# Substitutions in a minibinder against SoxS

The surface this binder covers on SoxS, a regulatory protein from Rhodobacterales, is a patch of helices and loops rich in aromatic and other nonpolar side chains. The 69-residue minibinder meets it mainly with its third helix, with some help from its second. All structures and binding effects here are computed predictions, not measurements.

Target sequence: MVKLRSLVLGIALATGFMTAPARAELHLVMFEQDGCHYCIKWDNEIGPIYSKTAEGRTAPLKKVNLRKDWKSEITLTKGRPAFTPTFVLIRDGVEQARLEGYPGEDFFWGLIAKMIEKEPEWQAQLAENDSQSGG

Starting binder sequence: MYHMAKNQIGKVYDLIKEKKPSLHLVKKFIDIVEEFDSIVENVDDPEEAELKFQEVHWKLMVLAQLINQ

Modelled complex:
Amino acid sequence: MVKLRSLVLGIALATGFMTAPARAELHLVMFEQDGCHYCIKWDNEIGPIYSKTAEGRTAPLKKVNLRKDWKSEITLTKGRPAFTPTFVLIRDGVEQARLEGYPGEDFFWGLIAKMIEKEPEWQAQLAENDSQSGG
Amino acid sequence: MYHMAKNQIGKVYDLIKEKKPSLHLVKKFIDIVEEFDSIVENVDDPEEAELKFQEVHWKLMVLAQLINQ
């Protein structure tokens, strides 16, 4: 439970400091391939708006072709995706969570929001929004 | 994908009995089961049916995750 604003105003109650700089290394990686029916559906339904959402600002999208060289940049803890699209939340190159397939808009947002809100970058984004609306 | 989706229906049903999630999630389950039954009854093209069962299976997997949290 570490909030970036709380870190700045932080309590030095213990002997250590627990500052961790926010990183732009949190990404939602979409594994895709040519001819993927549900990749196209995602591109039509979510693609145009993803970057404009709080989720998209917190975990920017990176597309990766499953059939090309991706292993040098990404560590998947649950193995190679069996489906395309597969969405993997990646922090510092390491898998945090995944959604296999594209289950339509409602279920996509429902699960993706839950995956992202567990990350400290999400709490930092909310704190910034509250400060701005309060001013 | 028919048999995977059908099997996952059973698993989500068991989860609902165990976890007693919100009525909203139970309604989503009922809607997915109706979607599954509609595919069986109405979709004649096997390639189209396969794609639709795959989507149903993914919906059920996500629903299971939402129920389990």

Every substitution is made in the binder, on the running best, which at first is the starting design.

## Arginine in place of Lys28, lysine in place of Leu63

Lys28 in helix 2 and Leu63 in helix 3 both rest against the target's Phe107. What is the expected affinity change?

A decrease, so the starting design stays. The variant has no reliably modelled pose. A charge replacing leucine beside an aromatic ring may be unfavorable, but the two substitutions cannot be judged separately.

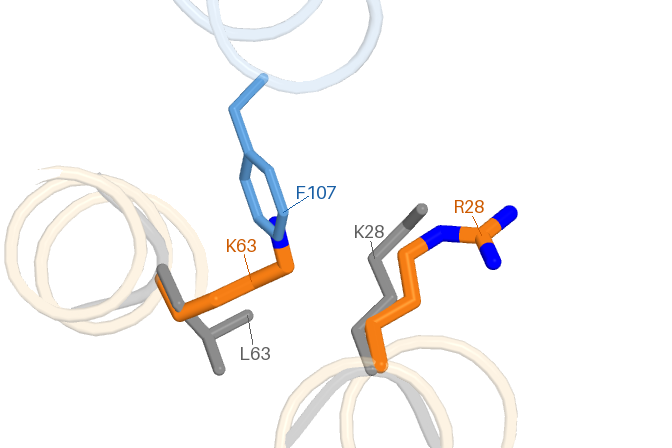
Arginine in place of Lys28 and lysine in place of Leu63, overlaid on the earlier pose near target Phe107, with old side chains gray, new ones orange and target residues blue. Throughout, dashed lines are the polar contacts of just the one model drawn; the text counts only contacts that most of the models share.

## Tyrosine in place of His57, methionine in place of Gln69

His57 in helix 3 has no steady target contact, while the terminal Gln69 touches the target's Lys114. Is this variant predicted to bind worse than the running best?

No, it is far better, and both substitutions carry forward. Tyr57 meets target Phe83, and Met69 touches target Leu111 and Lys114. Elsewhere, binder Val62 gains target Leu99, binder Leu66 gains target Leu111, and binder Gln65 hydrogen-bonds to the backbone of target Arg98. Covering more nonpolar surface probably helps, though neither substitution can claim the credit alone.

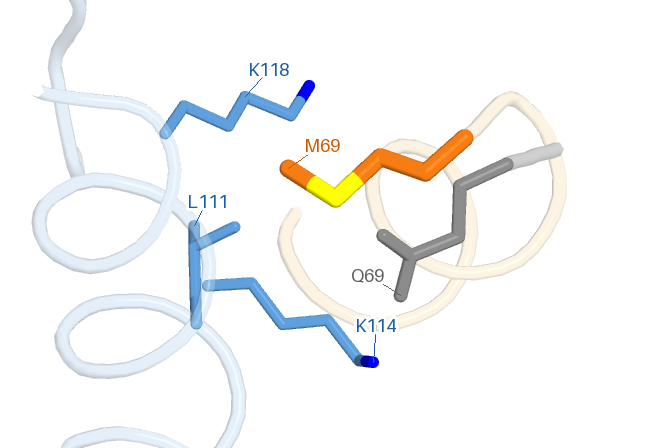
Methionine in place of Gln69, with target Leu111, Lys114 and Lys118.

## Valine in place of Ile32, lysine in place of Trp58

Ile32 in helix 2 touches target Phe107. Trp58 in helix 3 nestles among target Tyr38, Phe83 and the stretch from Glu100 to Pro103. Is binding predicted to improve?

No, it is far worse, and no dependable pose emerges. A slender, charged lysine probably cannot fill the space of tryptophan's broad ring, although shortening Ile32 may also contribute.

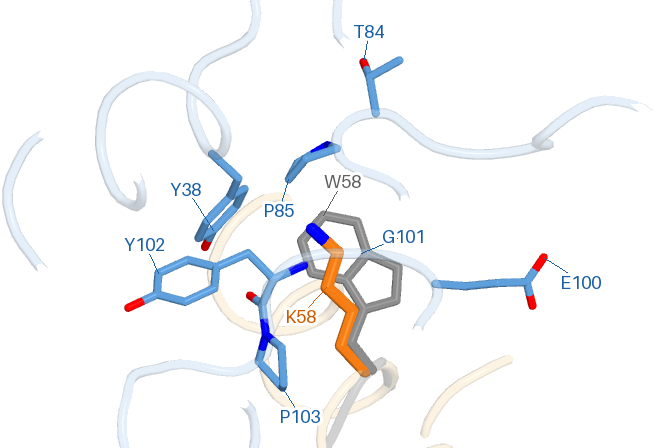
Lysine in place of Trp58, overlaid on the earlier pose, with target residues including Tyr38, Tyr102 and Pro103.

## Glutamate in place of Tyr57

Tyr57 lies against the target's Phe83. Would you expect glutamate here to improve on the running best?

No, the prediction is a large step backward, with the binder's placement uncertain. The likely cause is the exchange of an aromatic partner for a charged group that prefers water.

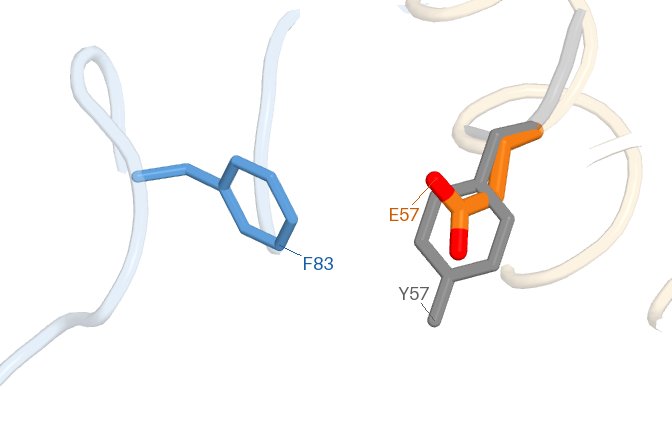
Glutamate in place of Tyr57, overlaid on the earlier pose near target Phe83.

## Histidine in place of Lys52, isoleucine in place of Lys59

In helix 3, Lys52 only grazes target Tyr38, whereas Lys59 lies against target Pro103 and Phe107. How is affinity expected to change?

It falls sharply, and the complex cannot be modelled with confidence. Position 59 is more engaged and so the likelier culprit: branched isoleucine may fit poorly where flexible lysine lies.

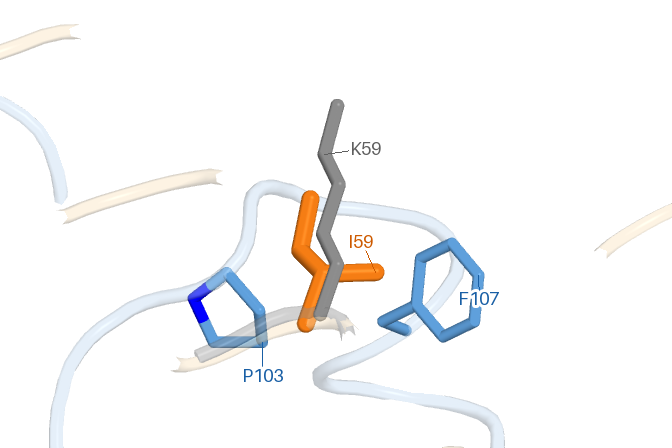
Isoleucine in place of Lys59, overlaid on the earlier pose near target Pro103 and Phe107.

## Phenylalanine in place of Leu63

Leu63 contacts the target's Phe107. Is the phenylalanine variant a worse predicted binder than the running best?

Yes, it is worse. Phe63 still meets that ring, but the binder's Lys28 loses contact with it, suggesting that the larger side chain crowds a shared site.

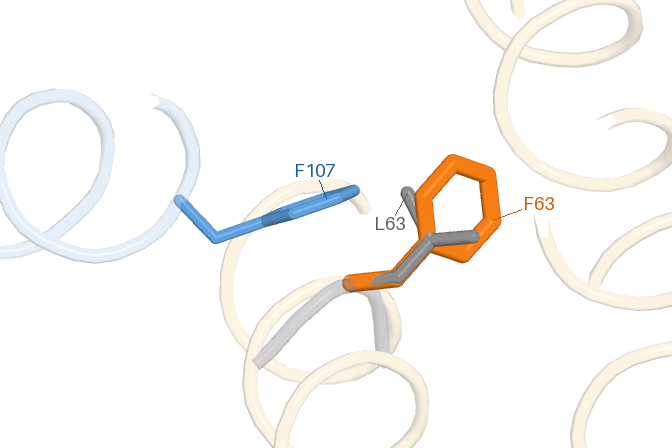
Phenylalanine in place of Leu63, with target Phe107.

## Tyrosine in place of Gln8

Gln8 sits in helix 1 and makes no consistent contact with the target. Is modelled binding better with tyrosine?

Yes, better, and this design becomes the running best. Tyr8 has no steady target contact either, although binder Met61 now touches target Glu100. The effect may be indirect, and the contacts do not explain how it arises.

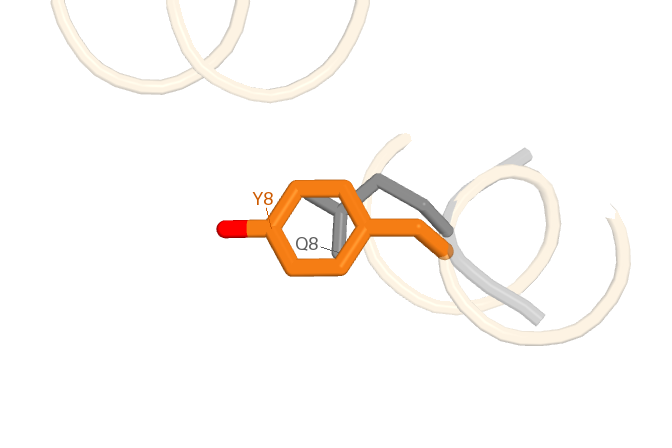
Tyrosine in place of Gln8, with no target residue close enough to draw.

## Isoleucine in place of Lys59, leucine in place of Gln65

Lys59 touches target Pro103 and Phe107. Gln65, further along helix 3, touches target Leu111 and hydrogen-bonds to the backbone of target Arg98. Is this pair a predicted improvement?

No, it is a large setback, without a trustworthy pose. Leucine's side chain cannot make that hydrogen bond, and isoleucine at 59 again accompanies a steep loss. Either or both could be responsible.

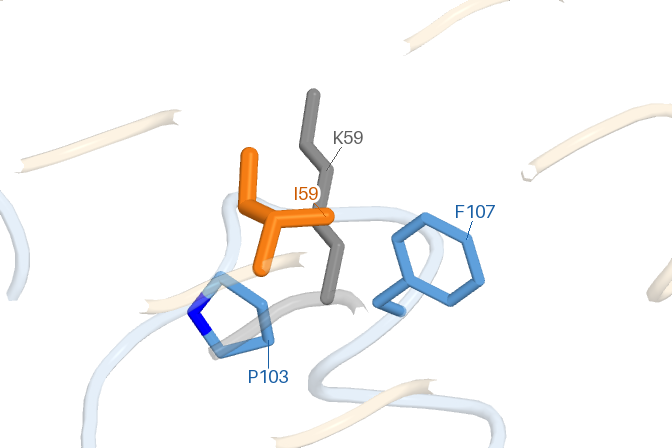
Isoleucine in place of Lys59, with target Pro103 and Phe107.

## Histidine in place of Lys59

This time Lys59, beside target Pro103 and Phe107, changes alone. What is the expected effect on affinity?

A large decrease. With no reliable pose to inspect, one can only infer that a short, rigid ring suits this spot less well than a flexible chain.

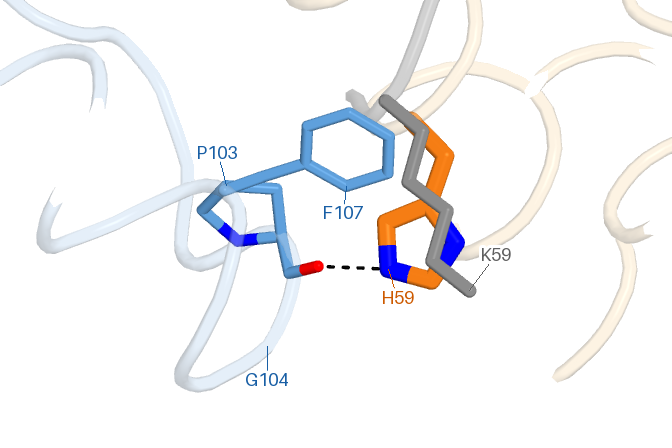
Histidine in place of Lys59, with target Pro103, Gly104 and Phe107.

## Alanine in place of Val62

Val62 in helix 3 touches the target's Leu99, Pro103, Phe107 and Leu111. Is the alanine variant predicted to bind worse?

No, it is better, and alanine carries forward. Ala62 keeps only target Pro103 and Phe107, but the binder's Leu63 and Leu66 both gain contact with that phenylalanine. A smaller side chain may let the helix settle closer, and alanine also favors helical structure.

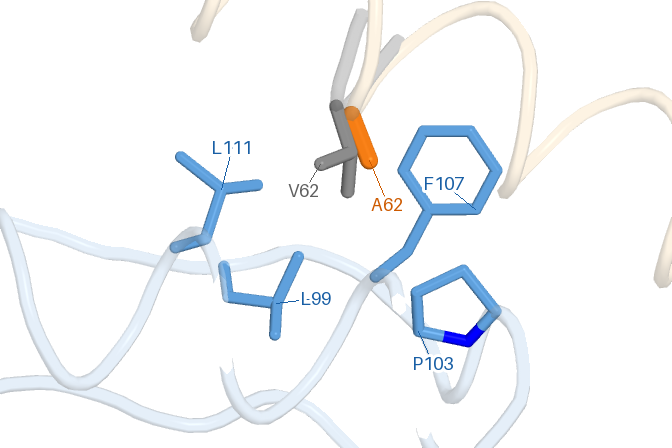
Alanine in place of Val62, with target Leu99, Pro103, Phe107 and Leu111.

## Glutamine in place of Leu66

Leu66, near the end of helix 3, rests on target Phe107, Leu111 and Lys114. Does glutamine give better computed binding?

No, worse. Gln66 retains the first two contacts but loses target Lys114. Its polar amide is probably a poorer match than leucine for this oily surface.

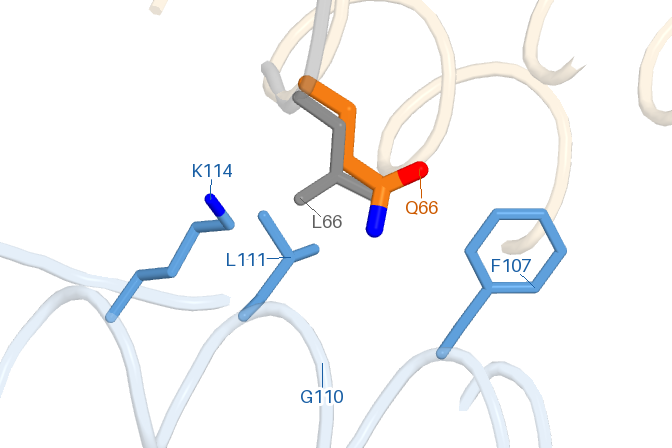
Glutamine in place of Leu66, with target Phe107, Gly110, Leu111 and Lys114.

## Phenylalanine in place of Leu51, valine in place of Ala62

Leu51 in helix 3 touches target His37 and Tyr38, and its backbone hydrogen-bonds to the latter. Ala62 meets target Pro103 and Phe107. Would you expect an improvement on the running best?

No, predicted binding is far worse. Phe51 keeps leucine's contacts, and Val62 regains target Leu99 and Leu111. However, binder Leu63 and Leu66 lose target Phe107, and binder Met69 loses target Leu111. Valine may prop the helix away, and phenylalanine may add to the loss.

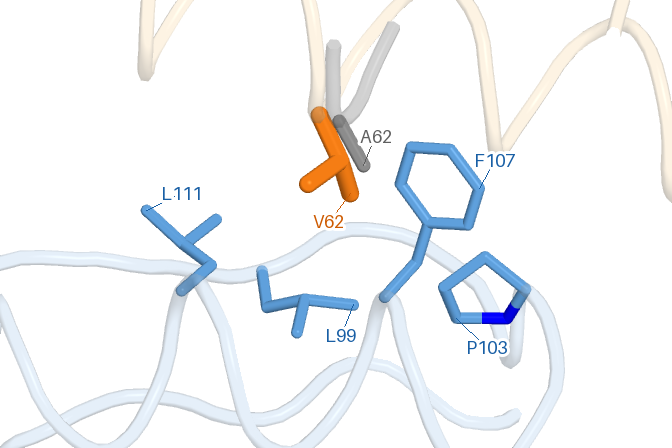
Valine in place of Ala62, with target Leu99, Pro103, Phe107 and Leu111.

## Arginine in place of Lys52

Lys52 only brushes the target's Tyr38. What affinity change is expected with arginine?

None to speak of, so lysine stays. Arg52 makes the same glancing contact, and trading one positive side chain for another at the rim probably alters little.

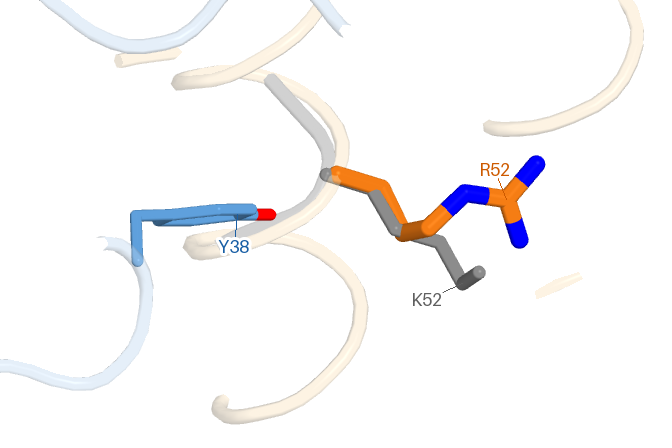
Arginine in place of Lys52, with target Tyr38.

## Methionine in place of Lys59, lysine in place of Leu66

Lys59 contacts target Pro103 and Phe107, while binder Leu66 covers target Phe107, Leu111 and Lys114. Is this design predicted to bind worse than the running best?

Yes, far worse. Met59 keeps both partners, while Lys66 loses target Lys114. A positive charge on a nonpolar patch near another lysine is plausibly costly, though methionine's share is unknown.

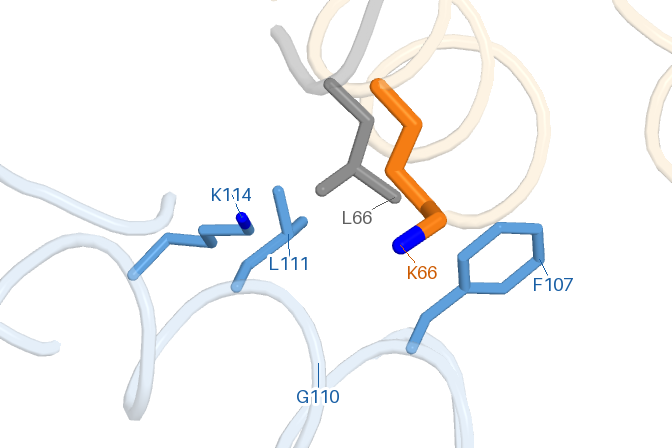
Lysine in place of Leu66, with target Phe107, Gly110, Leu111 and Lys114.

## Glutamine in place of Lys59

Lys59 still lies against target Pro103 and Phe107. Is the binder predicted to bind better with glutamine?

No, about the same, and lysine is retained. Gln59 keeps both contacts and adds a hydrogen bond to the backbone of target Pro103. A positive charge thus seems unnecessary here, as a flexible, neutral polar chain serves equally.

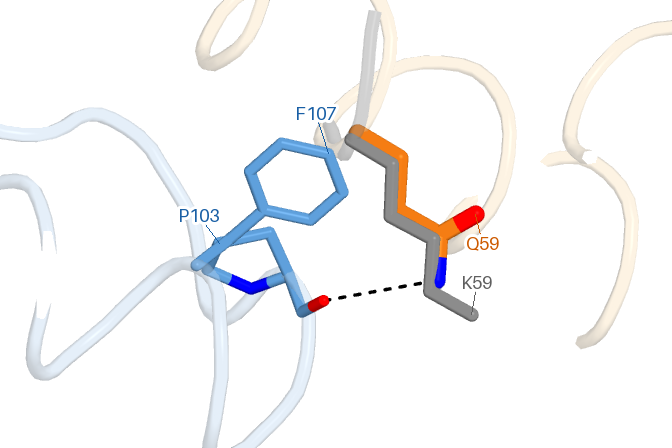
Glutamine in place of Lys59, with target Pro103 and Phe107.

## Histidine in place of Lys52, tyrosine in place of Met69

Lys52 skims target Tyr38, and binder Met69 touches target Leu111 and Lys114. Is this pair predicted to improve on the running best?

No, it is roughly equal and is not kept. His52 remains marginal, while Tyr69 keeps methionine's partners and adds target Lys118. Binder Ala62 gains target Leu111, but binder Leu66 loses target Lys114, so gains and losses may cancel.

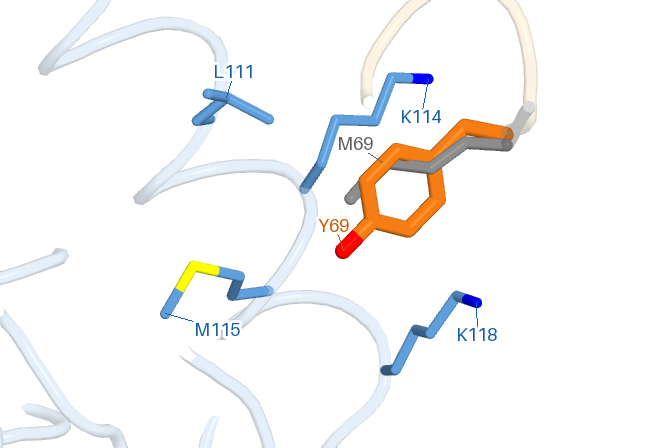
Tyrosine in place of Met69, with target Leu111, Lys114, Met115 and Lys118.

## Serine in place of Leu51

Leu51 leans on target His37 and Tyr38, with a hydrogen bond from its backbone to that tyrosine. What is the expected affinity change?

Essentially none, and leucine stays. Ser51 gives up the packing but keeps the backbone bond and adds a side-chain hydrogen bond to target Tyr38, which may compensate.

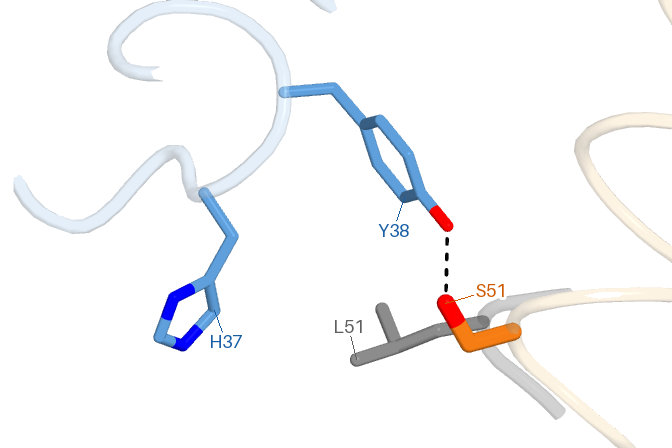
Serine in place of Leu51, with target His37 and Tyr38.

## Glutamate in place of Tyr57, histidine in place of Lys59

Tyr57 meets target Phe83, and binder Lys59 meets target Pro103 and Phe107. Is modelled binding worse with both replaced?

Yes, far worse, as with each substitution alone. Glu57 has no steady target contact. His59 keeps lysine's partners and hydrogen-bonds to the backbone of target Pro103, but that bond apparently cannot offset the losses.

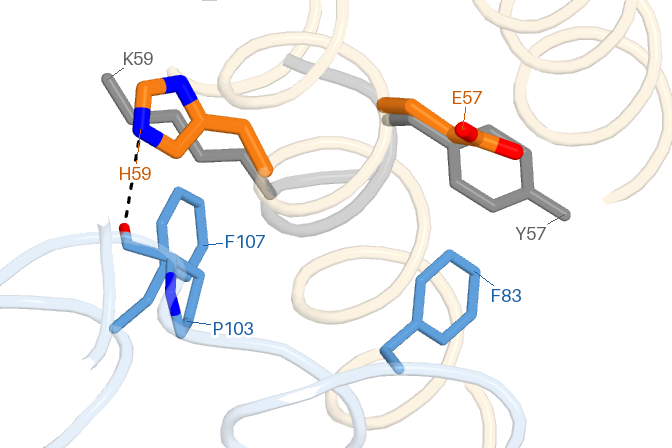
Glutamate in place of Tyr57 and histidine in place of Lys59, with target Phe83, Pro103 and Phe107.

## The overall best design

The best design carries tyrosine in place of Gln8, tyrosine in place of His57, alanine in place of Val62 and methionine in place of Gln69. It is predicted to bind far better than the start, with a confidently modelled interface.

Final binder sequence: MYHMAKNYIGKVYDLIKEKKPSLHLVKKFIDIVEEFDSIVENVDDPEEAELKFQEVYWKLMALAQLINM

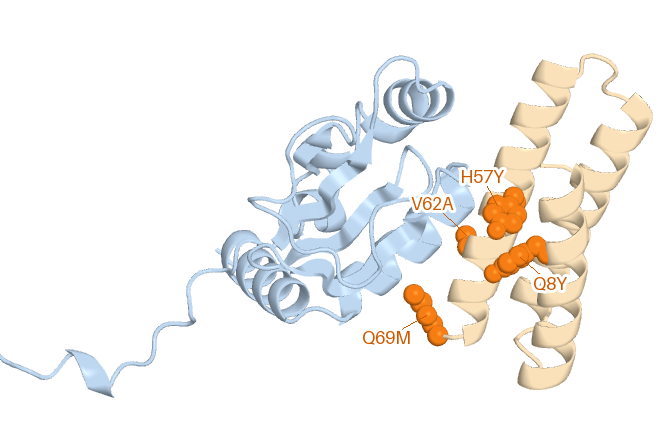
The whole final complex, with the target pale blue, the binder pale orange and side chains that differ from the start as orange spheres.

## What this target wants from a binder

The predictions favor an interface carried by binder helix 3. Aromatic rings suit positions 57 and 58, with tyrosine against target Phe83 and tryptophan among target Tyr38, Phe83 and Gly101 to Pro103, although tryptophan is replaced only alongside another substitution.

Around target Phe107 and Leu111, they favor a small alanine at binder position 62 and leucines at 63 and 66, supported by Lys28 and Ile32 from helix 2. Binder position 59 does best with flexible, polar-tipped lysine or glutamine. Binder Gln65 supplies a hydrogen bond to the target's backbone, and Met69 extends the nonpolar cover. At the rim, binder positions 51 and 52 tolerate some variation, while tyrosine at 8 seems to help indirectly.

The predictions disfavor glutamate at 57, histidine at 59, extra bulk at 62 or 63, and glutamine at 66. Paired substitutions also cast suspicion on isoleucine at 59 and lysine at 58, 63 or 66.